A minibinder against an Oscillospiraceae sigma-70 factor

A phenylalanine beside a tyrosine marks the middle of this largely helical site on an RNA polymerase sigma factor of the sigma-70 family, from Oscillospiraceae. The binder has 71 residues. No lab measurement is involved: all structures are predicted, and each effect is judged by how a model rates the interface.

Target sequence: MGKSFLKLYDKYFDDVYRYIYFKTGNKWEADDLVSETFRKAYEKYKYLRGEPKPWIMAIARNTVIDFYRSKKNFAPMSDNEIDDLAYNYPIEEIFEKEEELTYLKQSLKSLNKEELEIINLRYFSDMKYNEIGKLLGKSENAIKTKAMRIHRKLGQVIQKLMEE

Starting binder: MTEEEIKELFEDALGKLLKDFAKEILKDSEKKKDKSLSFPYGDGYINIDFKKGLIEFLNPDGTVSRKVRFL

Predicted complex (target, then binder):
Amino acid sequence: MGKSFLKLYDKYFDDVYRYIYFKTGNKWEADDLVSETFRKAYEKYKYLRGEPKPWIMAIARNTVIDFYRSKKNFAPMSDNEIDDLAYNYPIEEIFEKEEELTYLKQSLKSLNKEELEIINLRYFSDMKYNEIGKLLGKSENAIKTKAMRIHRKLGQVIQKLMEE
Amino acid sequence: MTEEEIKELFEDALGKLLKDFAKEILKDSEKKKDKSLSFPYGDGYINIDFKKGLIEFLNPDGTVSRKVRFL
Repeated sequence: MGKSFLKLYDKYFDDVYRYIYFKTGNKWEADDLVSETFRKAYEKYKYLRGEPKPWIMAIARNTVIDFYRSKKNFAPMSDNEIDDLAYNYPIEEIFEKEEELTYLKQSLKSLNKEELEIINLRYFSDMKYNEIGKLLGKSENAIKTKAMRIHRKLGQVIQKLMEE
Repeated sequence: MTEEEIKELFEDALGKLLKDFAKEILKDSEKKKDKSLSFPYGDGYINIDFKKGLIEFLNPDGTVSRKVRFL
């Protein structure tokens, strides 16, 4: 492993792990998918052009998608069903041991799959809005607008719970 | 990773998320400035003090493991 790849691994390991764990809610699957992500990244590293963070996060995202598609190959499913399951966020499993975080769980459950993906990329992968836009094929302004609506939704749930 | 390592890994990200939540709450009502919100997390708790503009992650013994300012 070259020193340049090791620097990339060290710099982005935590971001990749948080992204994948937030997607899977399961440490065993997360460990496996993180390993697979960096194995694929190592194989493709000599072809890396441009910003390394959006690049590694694209590999992580595709690795999760491929995993859930592979998992469904034992049962026939449409492409729409596969895409829906690939974006499934298991909020109860992610915060299973944090039962008293009910307010946060309720807030996150009010979000659709795209909104949860933006939260994951922004906060758990620490990506900037322009980087999220590149990854998701949307403008930076579209991501900022969606983020603003997400923050409003989440704040409204917490405000309600604070009022008793 | 162990479950404890995962929890620590998520605390930083959770702090950033809660920071933006707290700012959004204050935009809608100045009445919330005098309140705090406290809820369990792991073996300790998280406290959001809207007057101080401070989020604290607290260990079970009451010591602070992490602070995030949002004002």

At the start, the binder's first helix runs from target Y17, Y21 and K27, across that central pair, F124 and Y123, to target H151, L154 and I158. Its first strand lies against target E100, L101, Y103 and M162. All mutations are in the binder, and each mutant is built on and compared with the current lead, initially the starting design.

L9F+F39Y underperforms in silico and is dropped. Binder L9 rests against target D14, Y17 and R18, with a backbone hydrogen bond to R18, whereas phenylalanine keeps only the R18 packing. Binder M1 also loses its backbone hydrogen bond to target D31. On the strand, Y39 trades target L101 for Y103, I158 and M162, which may not make up for the looser helix.

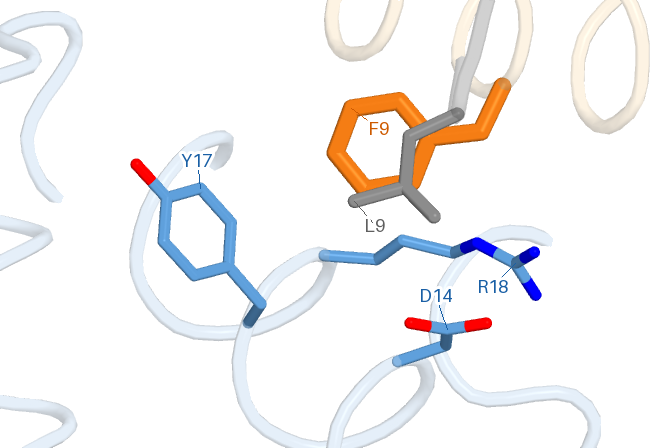
L9F beside target D14, Y17 and R18, with the old side chain gray, the new one orange and target residues blue. Each close-up shows one of several predicted models, with close polar atoms joined by dashes; the text follows the consensus of the predictions, so the two can differ.

With E3I+F21P, predicted affinity falls sharply, and the model cannot place the binder reliably. Binder E3 only grazes target K27, but F21 lies against target L154 and I158. Proline lacks the amide hydrogen a helix needs, making it the likelier cause. The current lead stays.

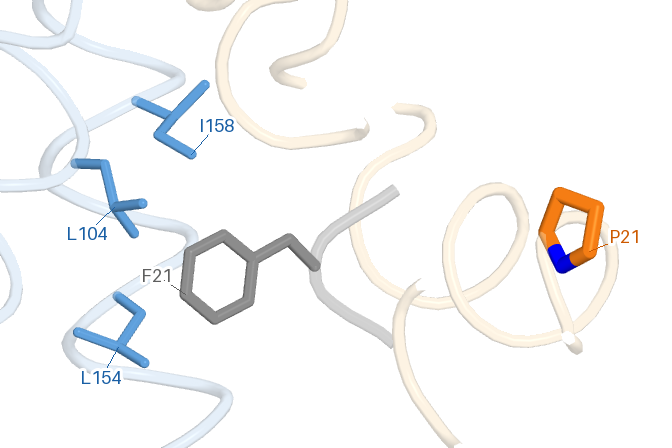
F21P laid onto the earlier pose, with target L104, L154 and I158.

I6M+A13Y has a strongly negative predicted effect and is discarded. No dependable pose remains. In the current lead, binder I6 nestles among target Y17, Y21 and K27, and A13 faces target F124. A tyrosine ring may not fit where a methyl group sat, though the methionine could contribute too.

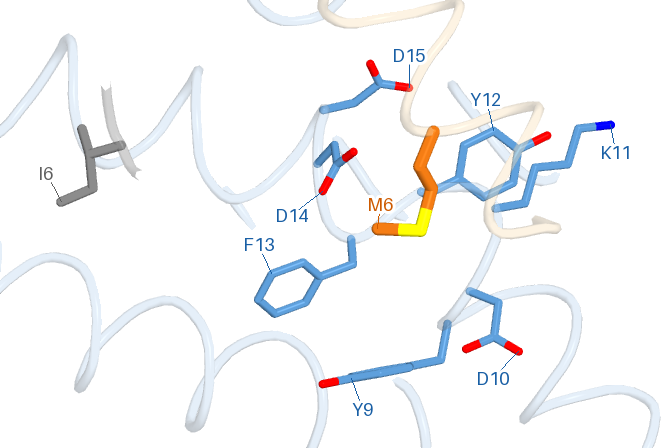
I6M laid onto the earlier pose, with target residues Y9 through D15.

P40V leaves predicted binding essentially unchanged and is not kept. The strand proline touches target E100, while valine finds no lasting partner, so that contact seems dispensable.

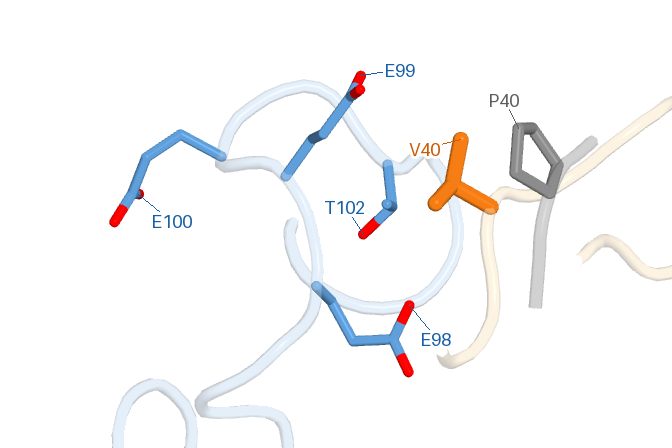
P40V near target E98, E99, E100 and T102.

L14M+G42F is superior by the score and becomes the current lead. Binder L14 only brushes target L104, but the longer, flexible methionine reaches target F124, and thioethers sit well against aromatic rings. Loop position 42 has no stable target contact before or after. Binder K32 and P40 also pick up target M162 and E98. Methionine offers the more direct explanation, but the two mutations are not separated.

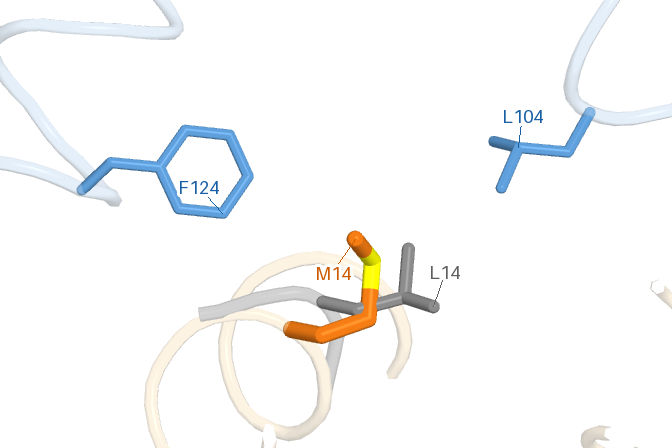
L14M with target L104 and F124.

For I6Q+F10D, predicted binding is greatly reduced, and the mutant is rejected with no trustworthy pose. Binder I6 and F10 both lean on target Y21, and F10 also contacts target F124. An amide and a carboxylate are costly to bury, which probably makes them poor partners for this aromatic surface.

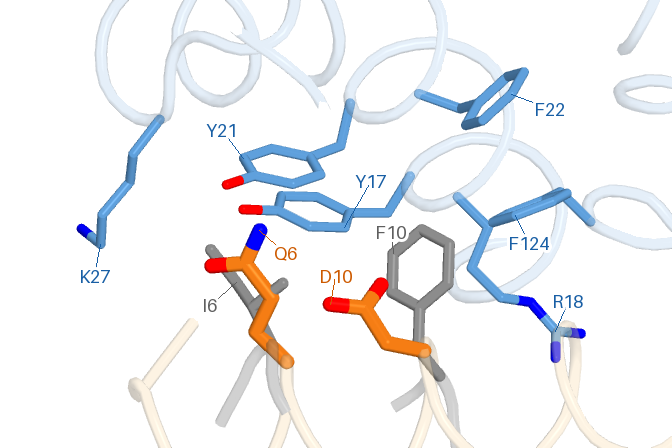
I6Q+F10D with target Y17, R18, Y21, F22, K27 and F124.

K16R+D28R performs about the same in silico, so the current lead stands. Binder K16 skims target Y123, whereas arginine packs against it, hydrogen-bonds to its backbone and forms a salt bridge with target D126. Position 28 moves from a faint contact with target Q159 onto R152. Each new arginine lies close to a target arginine, R18 and R152 respectively, so repulsion may cancel the gains.

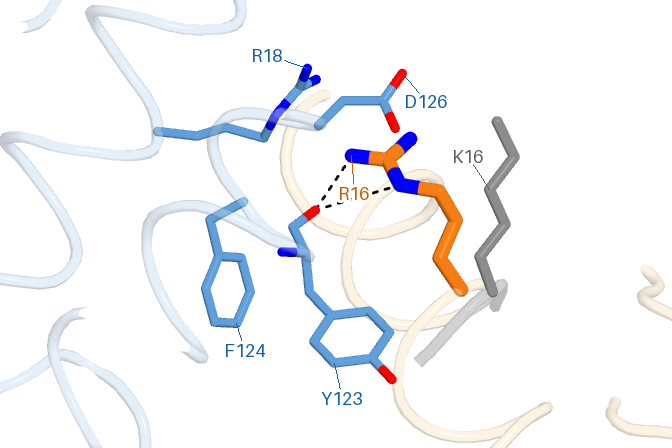
K16R with target R18, Y123, F124 and D126.

M1W+A13L is far inferior by the score and is set aside. The model finds no convincing arrangement. In the current lead, binder M1 lies on target Y17 and bonds through its backbone to target D31. Tryptophan could disturb that end, or leucine at 13 could crowd target F124.

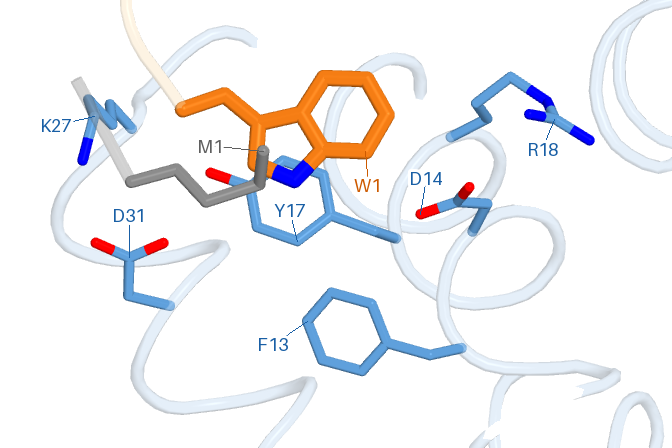
M1W with target F13, D14, Y17, R18, K27 and D31.

With I6L+K32Y, predicted affinity rises, and this mutant takes over as the current lead. Leucine keeps the same target partners as isoleucine, Y17, Y21 and K27. In the binder loop, tyrosine retains the packing on target Q159 and M162 and replaces a salt bridge to E163 with a hydrogen bond. Its ring may cover the methionine better, or leucine may stabilize the helix; the contacts do not decide between them.

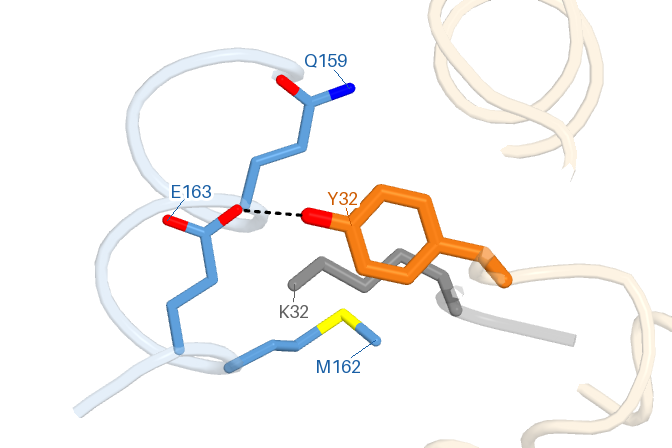
K32Y with target Q159, M162 and E163.

M14L+Y32K restores two original residues, and the predicted effect is negative. Binder M14 now contacts target F95, L104 and F124, while leucine only grazes the last two. Lysine regains its salt bridge to target E163. The thinner packing at 14 plausibly contributes to the decline, although both positions change together. The current lead keeps M14 and Y32.

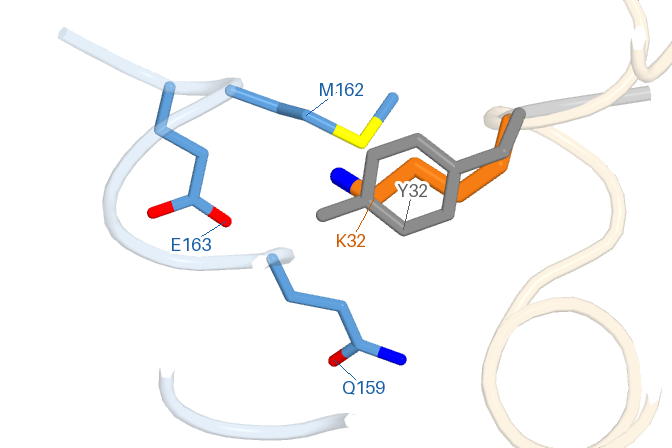
Y32K with target Q159, M162 and E163.

F21I outperforms the current lead by a wide margin in silico and replaces it. Phenylalanine touches target L154 and I158, and isoleucine only L154, so the contacts alone do not explain the gain. A compact aliphatic side chain may let the binder helix settle more comfortably against the target helix. As the only mutation here, it can take the credit.

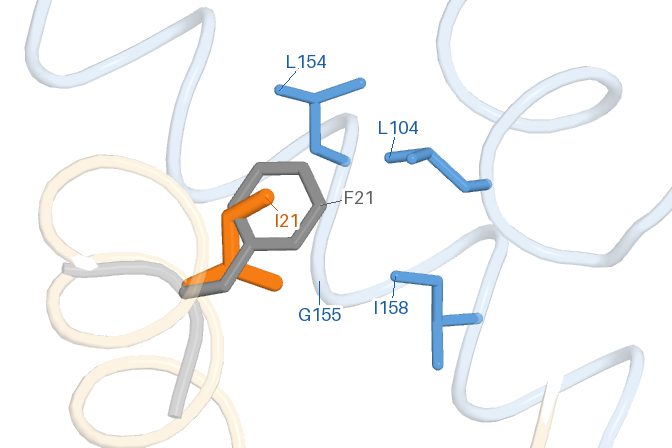
F21I with target L104, L154, G155 and I158.

Predicted binding is reduced for F10I+Y32W, which is not adopted. Binder F10 spans target R18, Y21, F95 and F124, but isoleucine reaches only Y21 and F124. Tryptophan at 32 packs and hydrogen-bonds with target Q159, giving up M162 and E163. Binder I25 also loses target I158 and M162. New salt bridges, from binder D12 to target R18 and binder D28 to target R152, apparently cannot replace the lost packing.

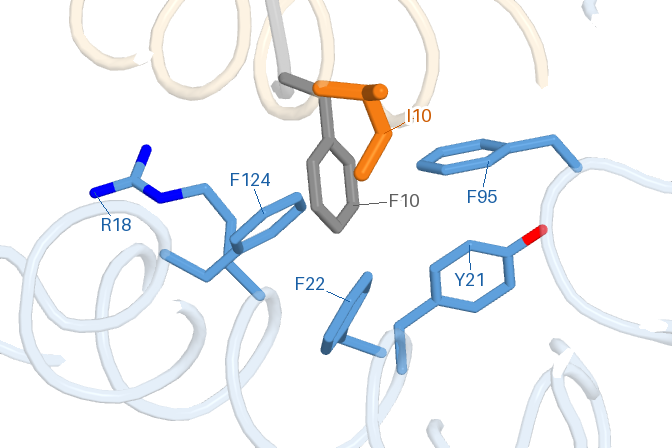
F10I with target R18, Y21, F22, F95 and F124.

L17Y+Y41F underperforms badly in silico and is abandoned. Binder L17 sits against target I119 and Y123, and tyrosine adds L104 and L154. However, binder K16 loses its packing on target Y123, and binder D20 its packing on target H151. The larger ring and its hydroxyl may fit poorly in this nonpolar recess. Position 41 goes from no regular contact to a glancing one with target F95.

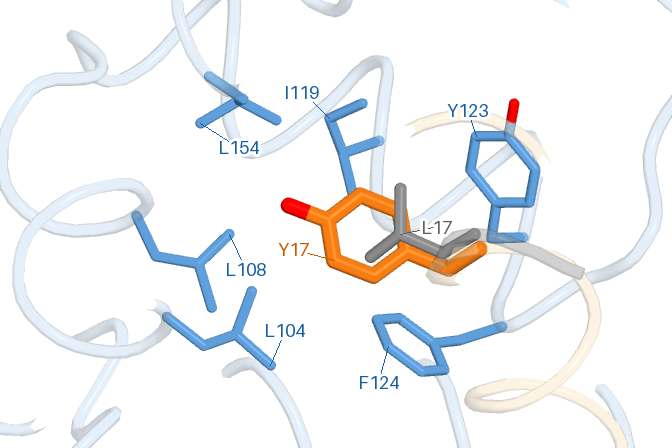
L17Y with target L104, L108, I119, Y123, F124 and L154.

D28H+P40H has a roughly neutral predicted effect and is not carried forward. Histidine at 28 settles on target R152, where aspartate only brushed Q159. At 40, a light touch on target T102 spreads over E100 to Y103, while binder M14 loses target F95. Both mutated positions appear peripheral.

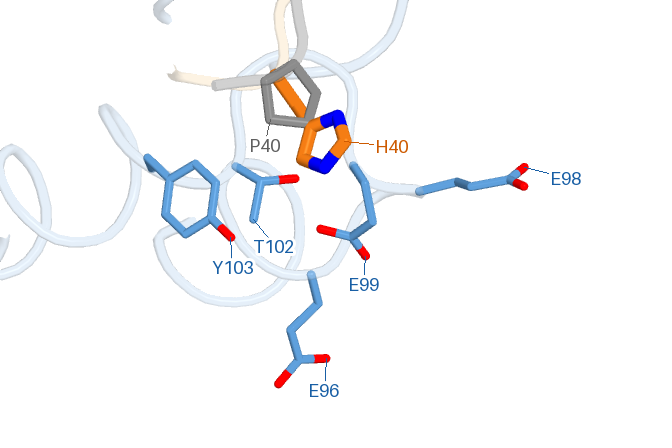
P40H near target E96, E98, E99, T102 and Y103.

For A13E+F42L, predicted affinity falls steeply, leaving the current lead in place. Glutamate extends alanine's contact with target F124 to Y123 and R18, forming a salt bridge with the arginine. That may not repay wedging a charge against two aromatic rings. Binder F42, which by now rests on target F95, becomes a leucine that only skims target E98, a second possible cost.

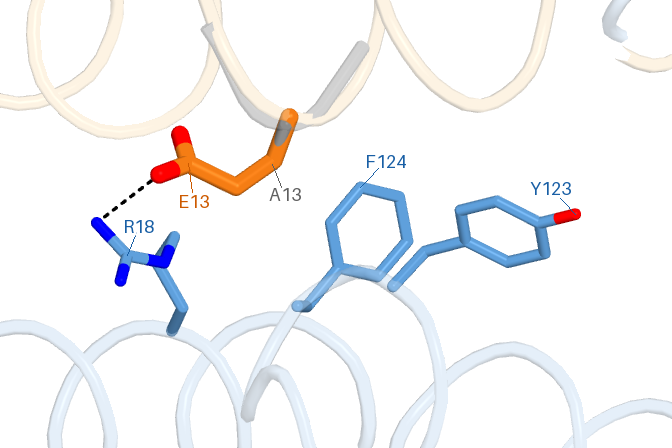
A13E with target R18, Y123 and F124.

Y32L+L37I is about level by the score and is not retained. Leucine at 32 keeps target Q159 and M162 but loses the hydrogen bond to E163, and binder K31 loses its salt bridge to the same residue. Isoleucine at 37 preserves the packing on target Y103 and M162. The polar links to target E163 therefore seem optional.

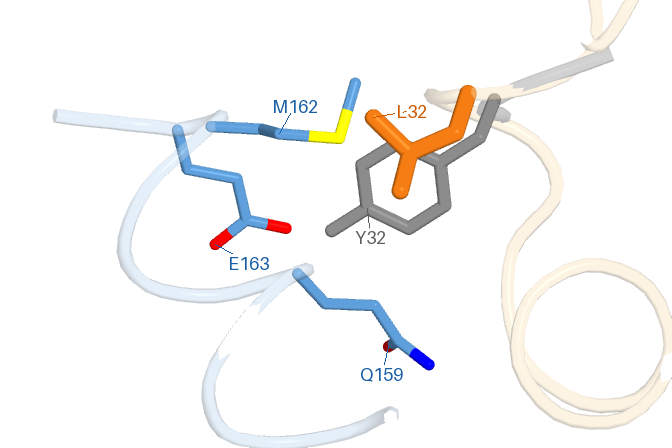
Y32L with target Q159, M162 and E163.

The mutant M14S+I21T shows much reduced predicted binding and is discarded. Serine gives up methionine's packing on target F95 and F124 and only just reaches L104. Threonine keeps target L154 and adds a hydrogen bond to H151. Further along, binder M1, L6 and F10 lose contacts with target D31, Y17 and R18 respectively. Removing nonpolar bulk from two central positions probably unsettles the helix.

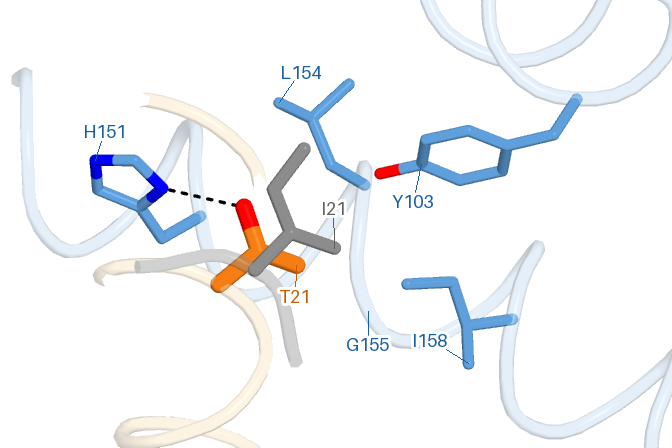
I21T with target Y103, H151, L154, G155 and I158.

D28P is inferior by the score, and the current lead holds. Both residues only graze target Q159, and the new contacts, binder L18 with target L104 and a backbone hydrogen bond from binder I25 to target Q159, do not explain a loss. Since arginine and histidine appear tolerated here, proline probably strains the helix.

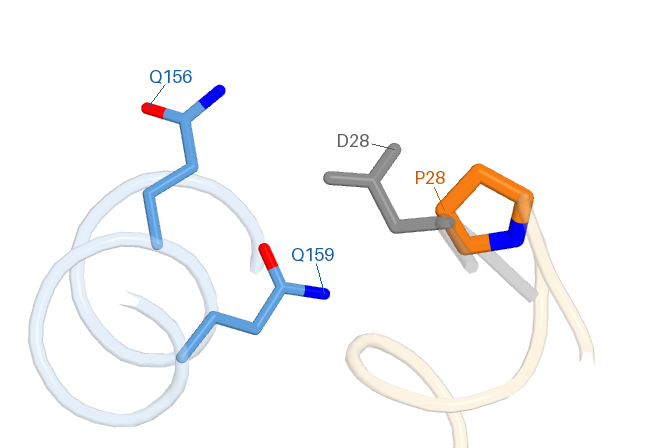
D28P with target Q156 and Q159.

The predicted effect of E3D+A13I is negative, and the mutant is dropped. Binder E3 now forms a salt bridge with target K27, which the shorter aspartate loses. Isoleucine at 13 touches target Y123 as well as F124, but the pose shifts, and binder M1, L6 and L9 lose contacts with target D31, Y17 and D14 respectively. Extra bulk at 13 may lever the start of the helix away, with the lost salt bridge adding to the cost.

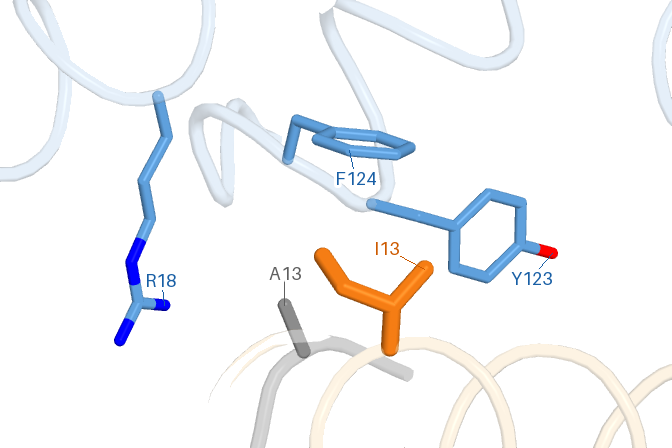
A13I with target R18, Y123 and F124.

The best design overall carries I6L+L14M+F21I+K32Y+G42F. It far outperforms the start in silico, and its interface is confidently predicted.

Final binder: MTEEELKELFEDAMGKLLKDIAKEILKDSEKYKDKSLSFPYFDGYINIDFKKGLIEFLNPDGTVSRKVRFL

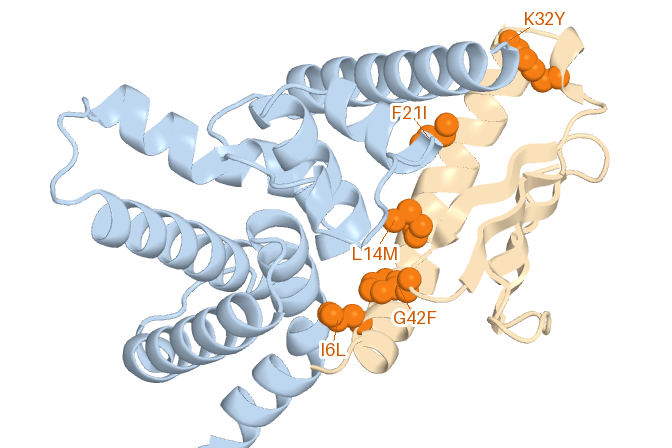
The final complex, with the target pale blue, the binder pale orange and side chains that differ from the start as orange spheres.

For this target, the predictions favor an unbroken helix with a closely fitted nonpolar face. Binder L6 and L9 cover the patch around target Y17, an aromatic F10 spans target Y21, F95 and F124, and a flexible M14 reaches target F95, L104 and F124. Position 13 seems to need a small side chain, since every mutant enlarging it does worse, though always alongside another mutation. Compact aliphatic residues are preferred at 17, against target I119 and Y123, and at 21, against target L154, where isoleucine gives the clearest single gain. Binder I25, L37 and a tyrosine or leucine at 32 gather around target M162, while F42 rests on target F95.

Binder D20 hydrogen-bonds to target Y123 and E3 pairs with target K27, but added salt bridges bring no evident advantage, and positions 16, 28 and 40 allow some variety. The predictions argue against proline in the helix, polar or charged replacements on its nonpolar face, and larger rings at 9, 13, 17 or 21, even when they add contacts.